Scientist: The target is bacterial 2-C-methyl-D-erythritol 2,4-cyclodiphosphate synthase: MNIRIGNGYDMHRLVSDRPLILGGVNIPHTLGLLGHSDADVLTHAIMDAMLGALSLGDIGHYFPPTDDKWAGADSLVLLQQVHQLIQEQGWQVSNIDSVVVAERPKLKPHIHQMRAKIAGVLQLEPNQVGVKATTNEKLGPTGREEGICAYAVVLLSGVSNA

The starting minibinder is: DDDDDDEEEEEAERELEELIEQLQIYLDYFEKDAPSDSPEEVREYIEQYESLMLFIRRFRRRNGVDDERMNELVRELRKAVRKVKKRLQ

Where do they meet?

Colleague: Binder helices 1 and 2 lie against the target's V25 to T30 loop, its R104 to K106 loop, and a helical stretch carrying K108, P109, H110, Q113 and K117. Every structure here is computed, and every binding outcome is inferred from those structures, not measured.

Scientist: Does Q48D/R58K in the binder reduce predicted binding?

Colleague: No, it holds. On helix 2, D48 keeps the glutamine's hydrogen bond to the target's K106 backbone and adds a salt bridge to target R104. Binder Q22 loses its loop contacts, perhaps offsetting that. Position 58 makes no steady contact either way. The starting design remains the current lead.

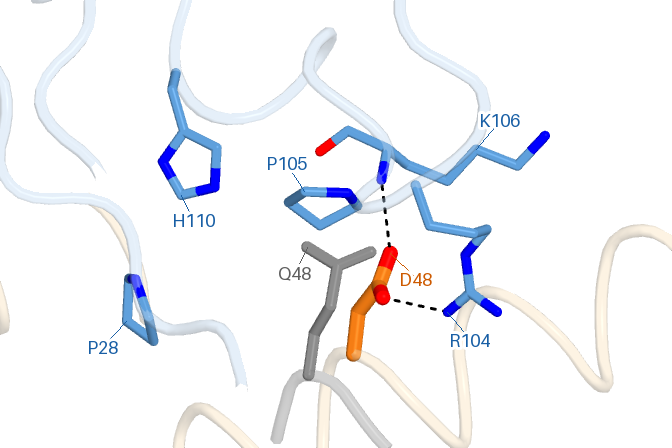
Q48D near target R104, P105 and K106, with the old side chain gray, the new one orange and target residues blue. Only one of the repeated predictions is pictured each time, with dashes for its possible hydrogen bonds; some don't hold up in repeat predictions, and the text doesn't count them.

Scientist: If the binder carried E18F/E41T, would binding get stronger?

Colleague: No, it is predicted to weaken sharply. In the lead, E18 on helix 1 pairs with target K117, and E41 on helix 2 with target K106. Neither replacement is charged, and losing those salt bridges may be why the candidate finds no reliable placement.

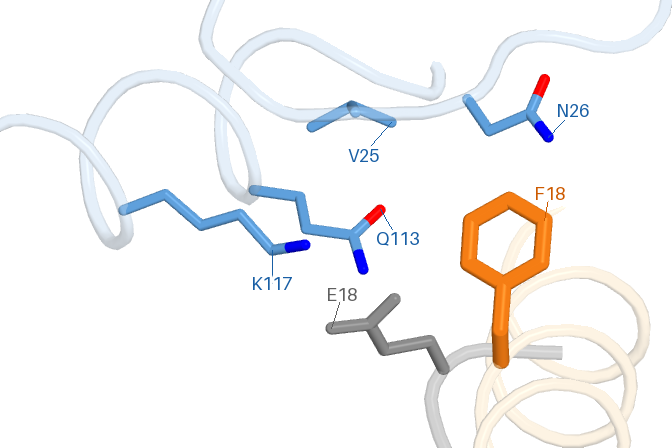
E18F with target Q113 and K117.

Scientist: Gain, loss or no change from E21A/E44L?

Colleague: A predicted gain, and this becomes the current lead. A21 gives up a hydrogen bond to target Q113. L44 gives up a salt bridge to target K106 but still rests against it and R104, plausibly because leucine suits their long hydrocarbon stems. Either mutation could be responsible.

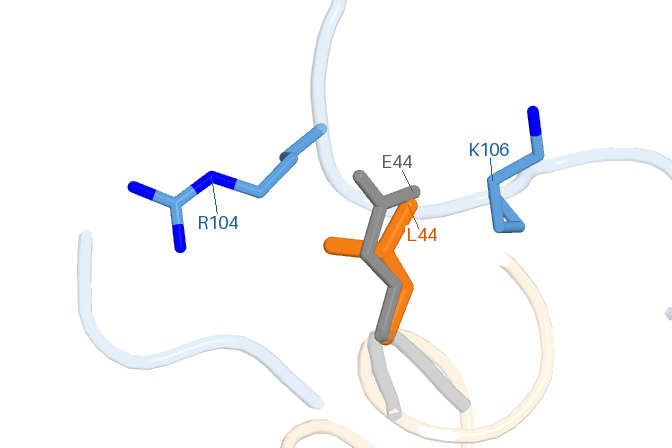
E44L with target R104 and K106.

Scientist: Does the Q22M/Y26F variant enhance binding?

Colleague: No, modelled binding drops. On helix 1, M22 still contacts target P28 and H110 but loses the hydrogen bond to the target's N26 backbone. F26 lacks the hydroxyl that bonded to target H110 and only grazes the surface. Two polar links go together, so neither alone explains it.

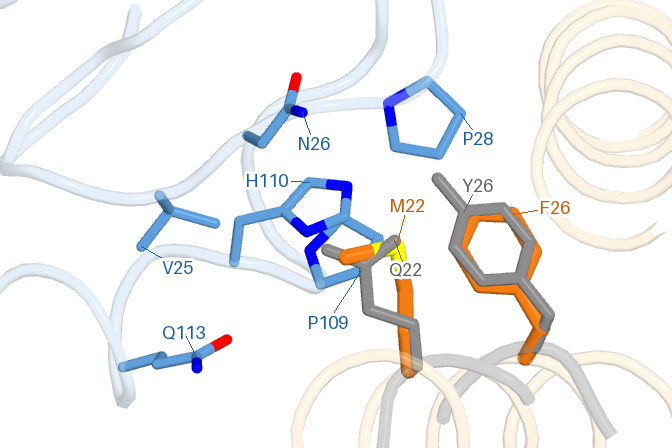
Q22M/Y26F with target N26, P28, P109 and H110.

Scientist: How would you categorise E41R/L52F?

Colleague: Strongly affinity-reducing in the prediction, with no trustworthy bound arrangement. Arginine puts a positive charge where E41 paired with target K106. Phenylalanine may also be too bulky where L52, on helix 2, sits against target P28.

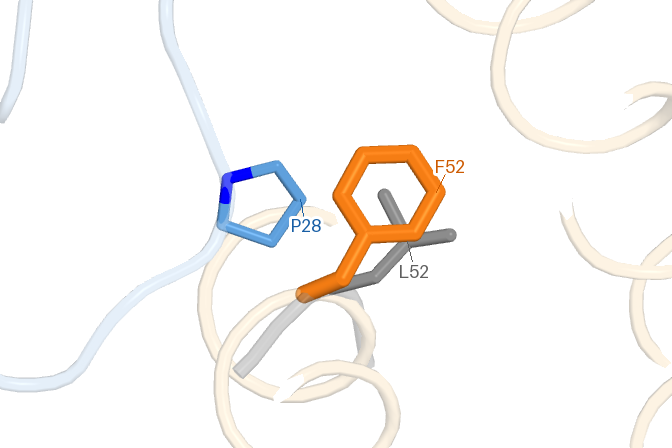
L52F, laid onto the earlier design's pose, with target P28.

Scientist: What happens to binding in the Q48P/L52R variant?

Colleague: It is expected to fall steeply, and the docking becomes uncertain. Proline probably distorts helix 2 and cannot supply Q48's hydrogen bond to the target's K106 backbone. Arginine brings charge to a nonpolar contact with target P28.

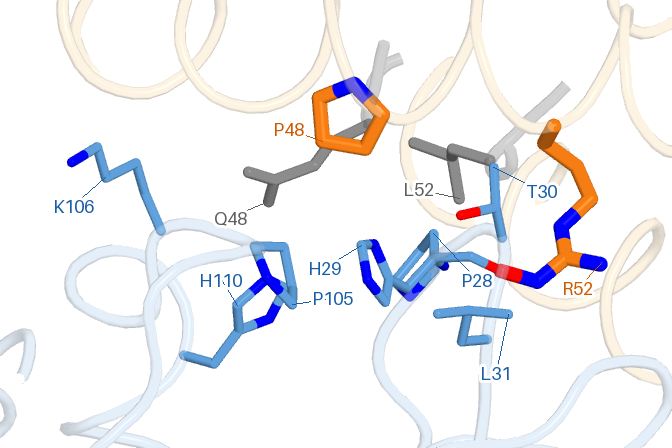
Q48P/L52R with target P28, H29, P105 and K106.

Scientist: Does E18D/I25G reduce binding?

Colleague: No, predicted binding increases, making this the current lead. The shorter D18 keeps the salt bridge to target K117 and adds a hydrogen bond to target Q113. G25 barely reaches target P109, which isoleucine covered, but binder Y26 now settles there. Binder A21 also meets target Q113, and binder D33 meets target K108. Smaller side chains may let helix 1 reseat.

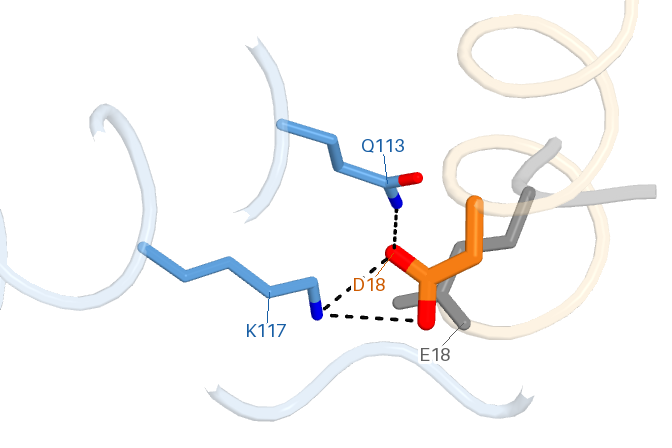
E18D with target Q113 and K117.

Scientist: With Q22M/S51I, would binding get stronger?

Colleague: Yes, the prediction is stronger, and this is now the current lead. M22 trades the hydrogen bond to the target's N26 backbone for packing on P28, while staying against H110. On helix 2, serine only brushed target P28, whereas I51 covers it and H29. Binder F55 gains target N26 and I27. Nonpolar cover seems to suit this loop, although Q22M lost ground when paired with Y26F, so it cannot take the credit alone.

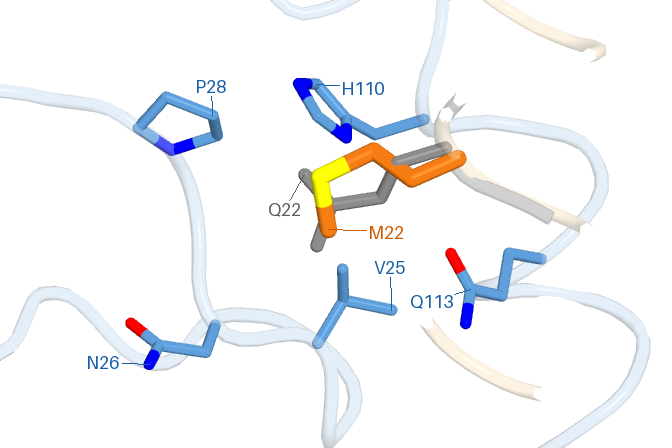
Q22M with target N26, P28 and H110.

Scientist: Gain, loss or no change from Y45Q/F55Y?

Colleague: A large predicted loss. Both sit on helix 2. Q45 keeps target K106 and P109 but loses K108, which the tyrosine ring reached. Y55 keeps target P28 but loses N26 and I27, perhaps because its hydroxyl fits poorly. Binder D18 also drops a hydrogen bond to target Q113.

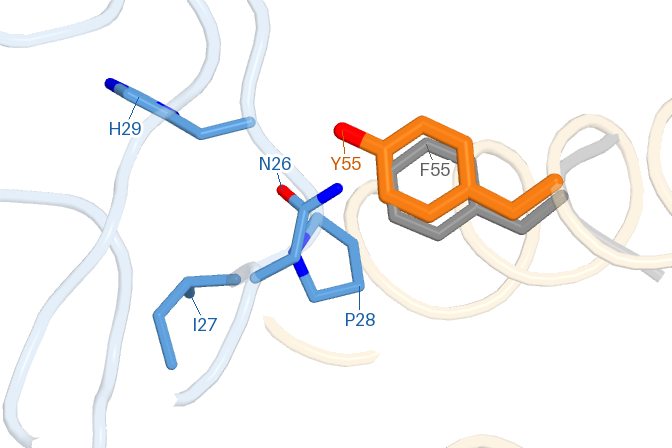
F55Y with target N26, I27, P28 and H29.

Scientist: Does G25F/D33N enhance binding?

Colleague: No, computed binding is far weaker. F25 adds packing on target P109 and H112, but neutral N33, on helix 1, loses the aspartate's salt bridge to target K108, and binder Y45 loses that lysine too. The missing charge, the added bulk or both could be the cause.

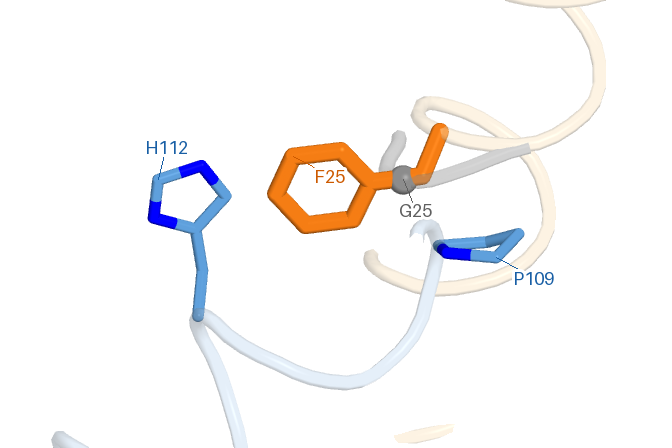
G25F with target P109 and H112.

Scientist: Where does E41K/E47D fall?

Colleague: It is predicted to be strongly affinity-reducing, with no dependable binding position. E47, on helix 2, only skims target R104 in the lead. That makes K41 the likelier cause, since it replaces attraction to target K106 with repulsion.

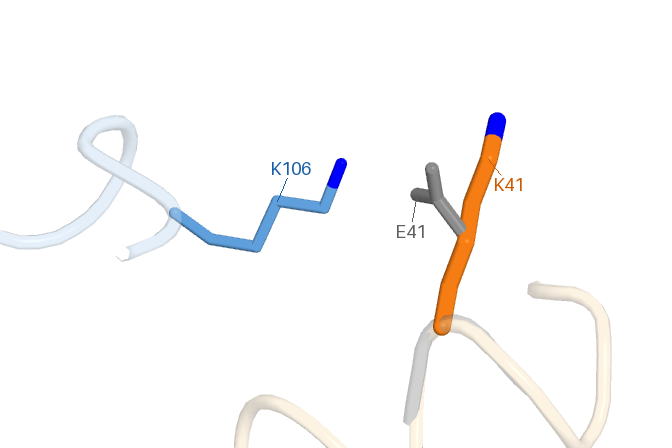
E41K with target K106.

Scientist: What happens with E41R/I51L?

Colleague: Predicted binding goes far down, and the model cannot place the binder confidently. Again a positive residue replaces the partner of target K106. Leucine might fit target P28 and H29 differently from isoleucine, but the charge reversal could mask any such effect.

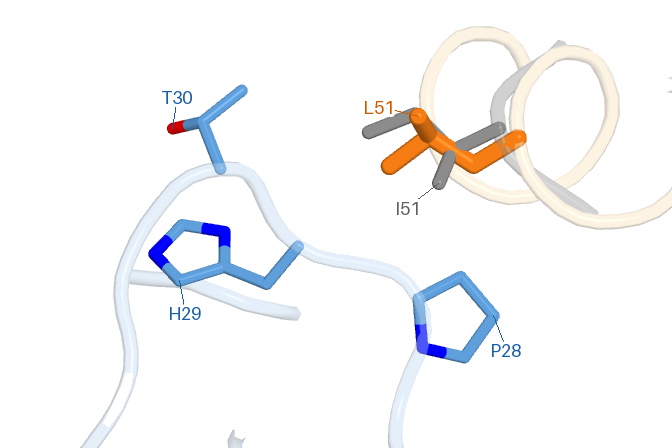
I51L, laid onto the earlier design's pose, with target P28, H29 and T30.

Scientist: Does D18E/M22I reduce binding?

Colleague: Yes, in the model it does. E18 keeps target K117 but exchanges its hydrogen bonds to Q113 for one to the target's N26 backbone. Branched I22 retains target P28 and H110, yet binder A21 loses target Q113 and binder F55 loses target N26 and I27. These conservative swaps seem to disturb their neighbours' fit.

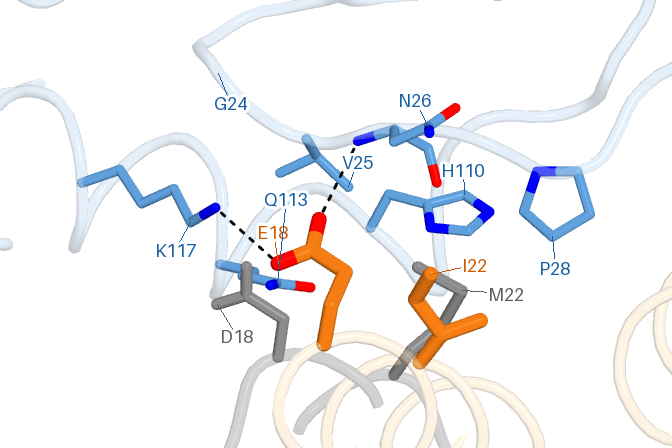
D18E/M22I with target N26, P28, H110, Q113 and K117.

Scientist: Would D33E/E41W make binding stronger?

Colleague: No, it is expected to be much weaker. E33 preserves the salt bridge to target K108, though binder Y45 slips off that lysine. W41 lies against target K106 but cannot pair with its charge, which suggests packing is a poor substitute there.

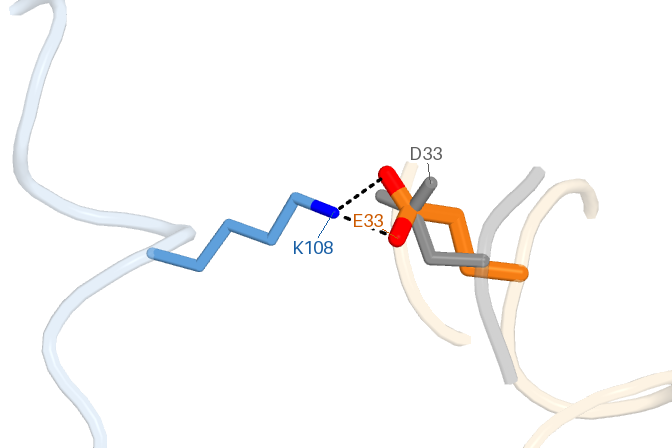
D33E with target K108.

Scientist: Gain, loss or no change from D18L/E41R?

Colleague: A large predicted loss, without a convincing complex. Leucine cannot reproduce D18's polar links to target Q113 and K117, and R41 should repel target K106. The candidate removes acidic partners on both helices.

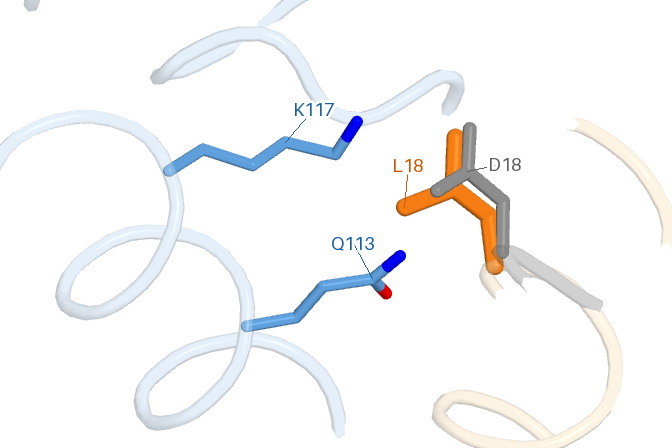
D18L, laid onto the earlier design's pose, with target Q113 and K117.

Scientist: Does M22F/D33E enhance binding?

Colleague: No, modelled binding falls sharply. F22 reaches beyond methionine's contacts to target V25, N26 and Q113, but binder F55 loses target N26 and I27, and binder D18 loses its backbone hydrogen bond to target Q113. The ring may crowd them. E33 still pairs with target K108, but it appears in two much weaker candidates, so it may contribute.

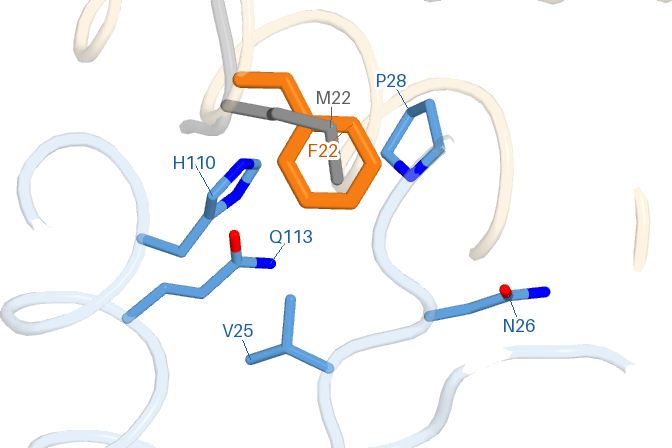
M22F with target V25, N26, P28, H110 and Q113.

Scientist: How would you categorise Y26F/Q48D?

Colleague: Affinity-neutral by prediction, so the lead stands. F26 loses the hydrogen bond to target H110 but stays packed against it and P109. D48 again bridges to target R104 while bonding to the K106 backbone. Binder L44 and E47 gain polar links to target R104, while binder F55 loses target N26 and I27, so the changes may cancel.

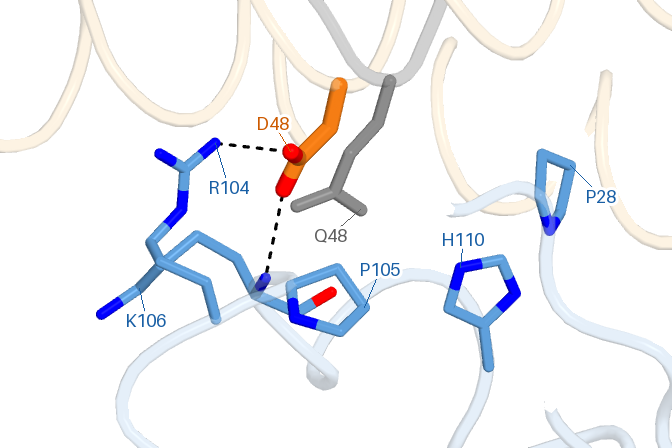
Q48D with target R104, P105 and K106.

Scientist: Which design comes out best overall?

Colleague: The one carrying E18D/E21A/Q22M/I25G/E44L/S51I, which has a confidently modelled interface and is predicted to bind far better than the start: DDDDDDEEEEEAERELEDLIAMLQGYLDYFEKDAPSDSPEEVRLYIEQYEILMLFIRRFRRRNGVDDERMNELVRELRKAVRKVKKRLQ

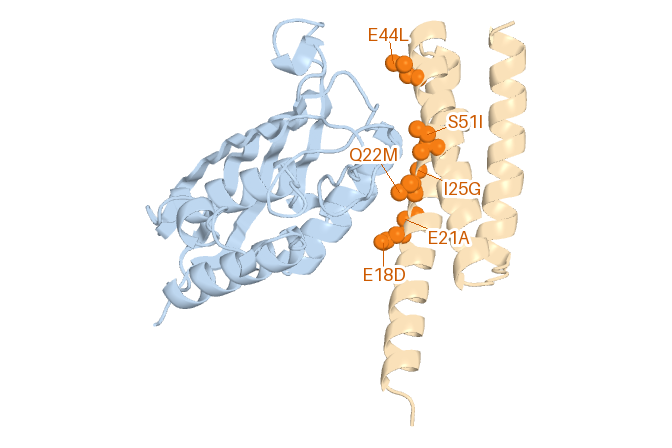
The final complex, target pale blue and binder pale orange, with side chains that differ from the start as orange spheres.

Scientist: So what does this target want from a binder?

Colleague: The predictions favor acidic partners for its lysines: binder D18 for target K117, D33 for K108 and E41 for K106. Every candidate that replaces E41 fares far worse, though each carries a second mutation.

They also favor nonpolar cover around target P28, from binder M22, I51, L52 and F55. Binder Y26 supplies a ring for target P109 and H110, and Y45 one for target K106, K108 and P109, while L44 lies along target R104 and K106. Binder position 48 takes glutamine or aspartate, either bonding to the target's K106 backbone, and positions 21 and 25 do well small.

With the caution that all mutations come in pairs, the predictions argue against positive charge at binder position 41, removing the acids at 18 or 33, proline at 48, arginine at 52, and bulky rings at 22, 25 or 52.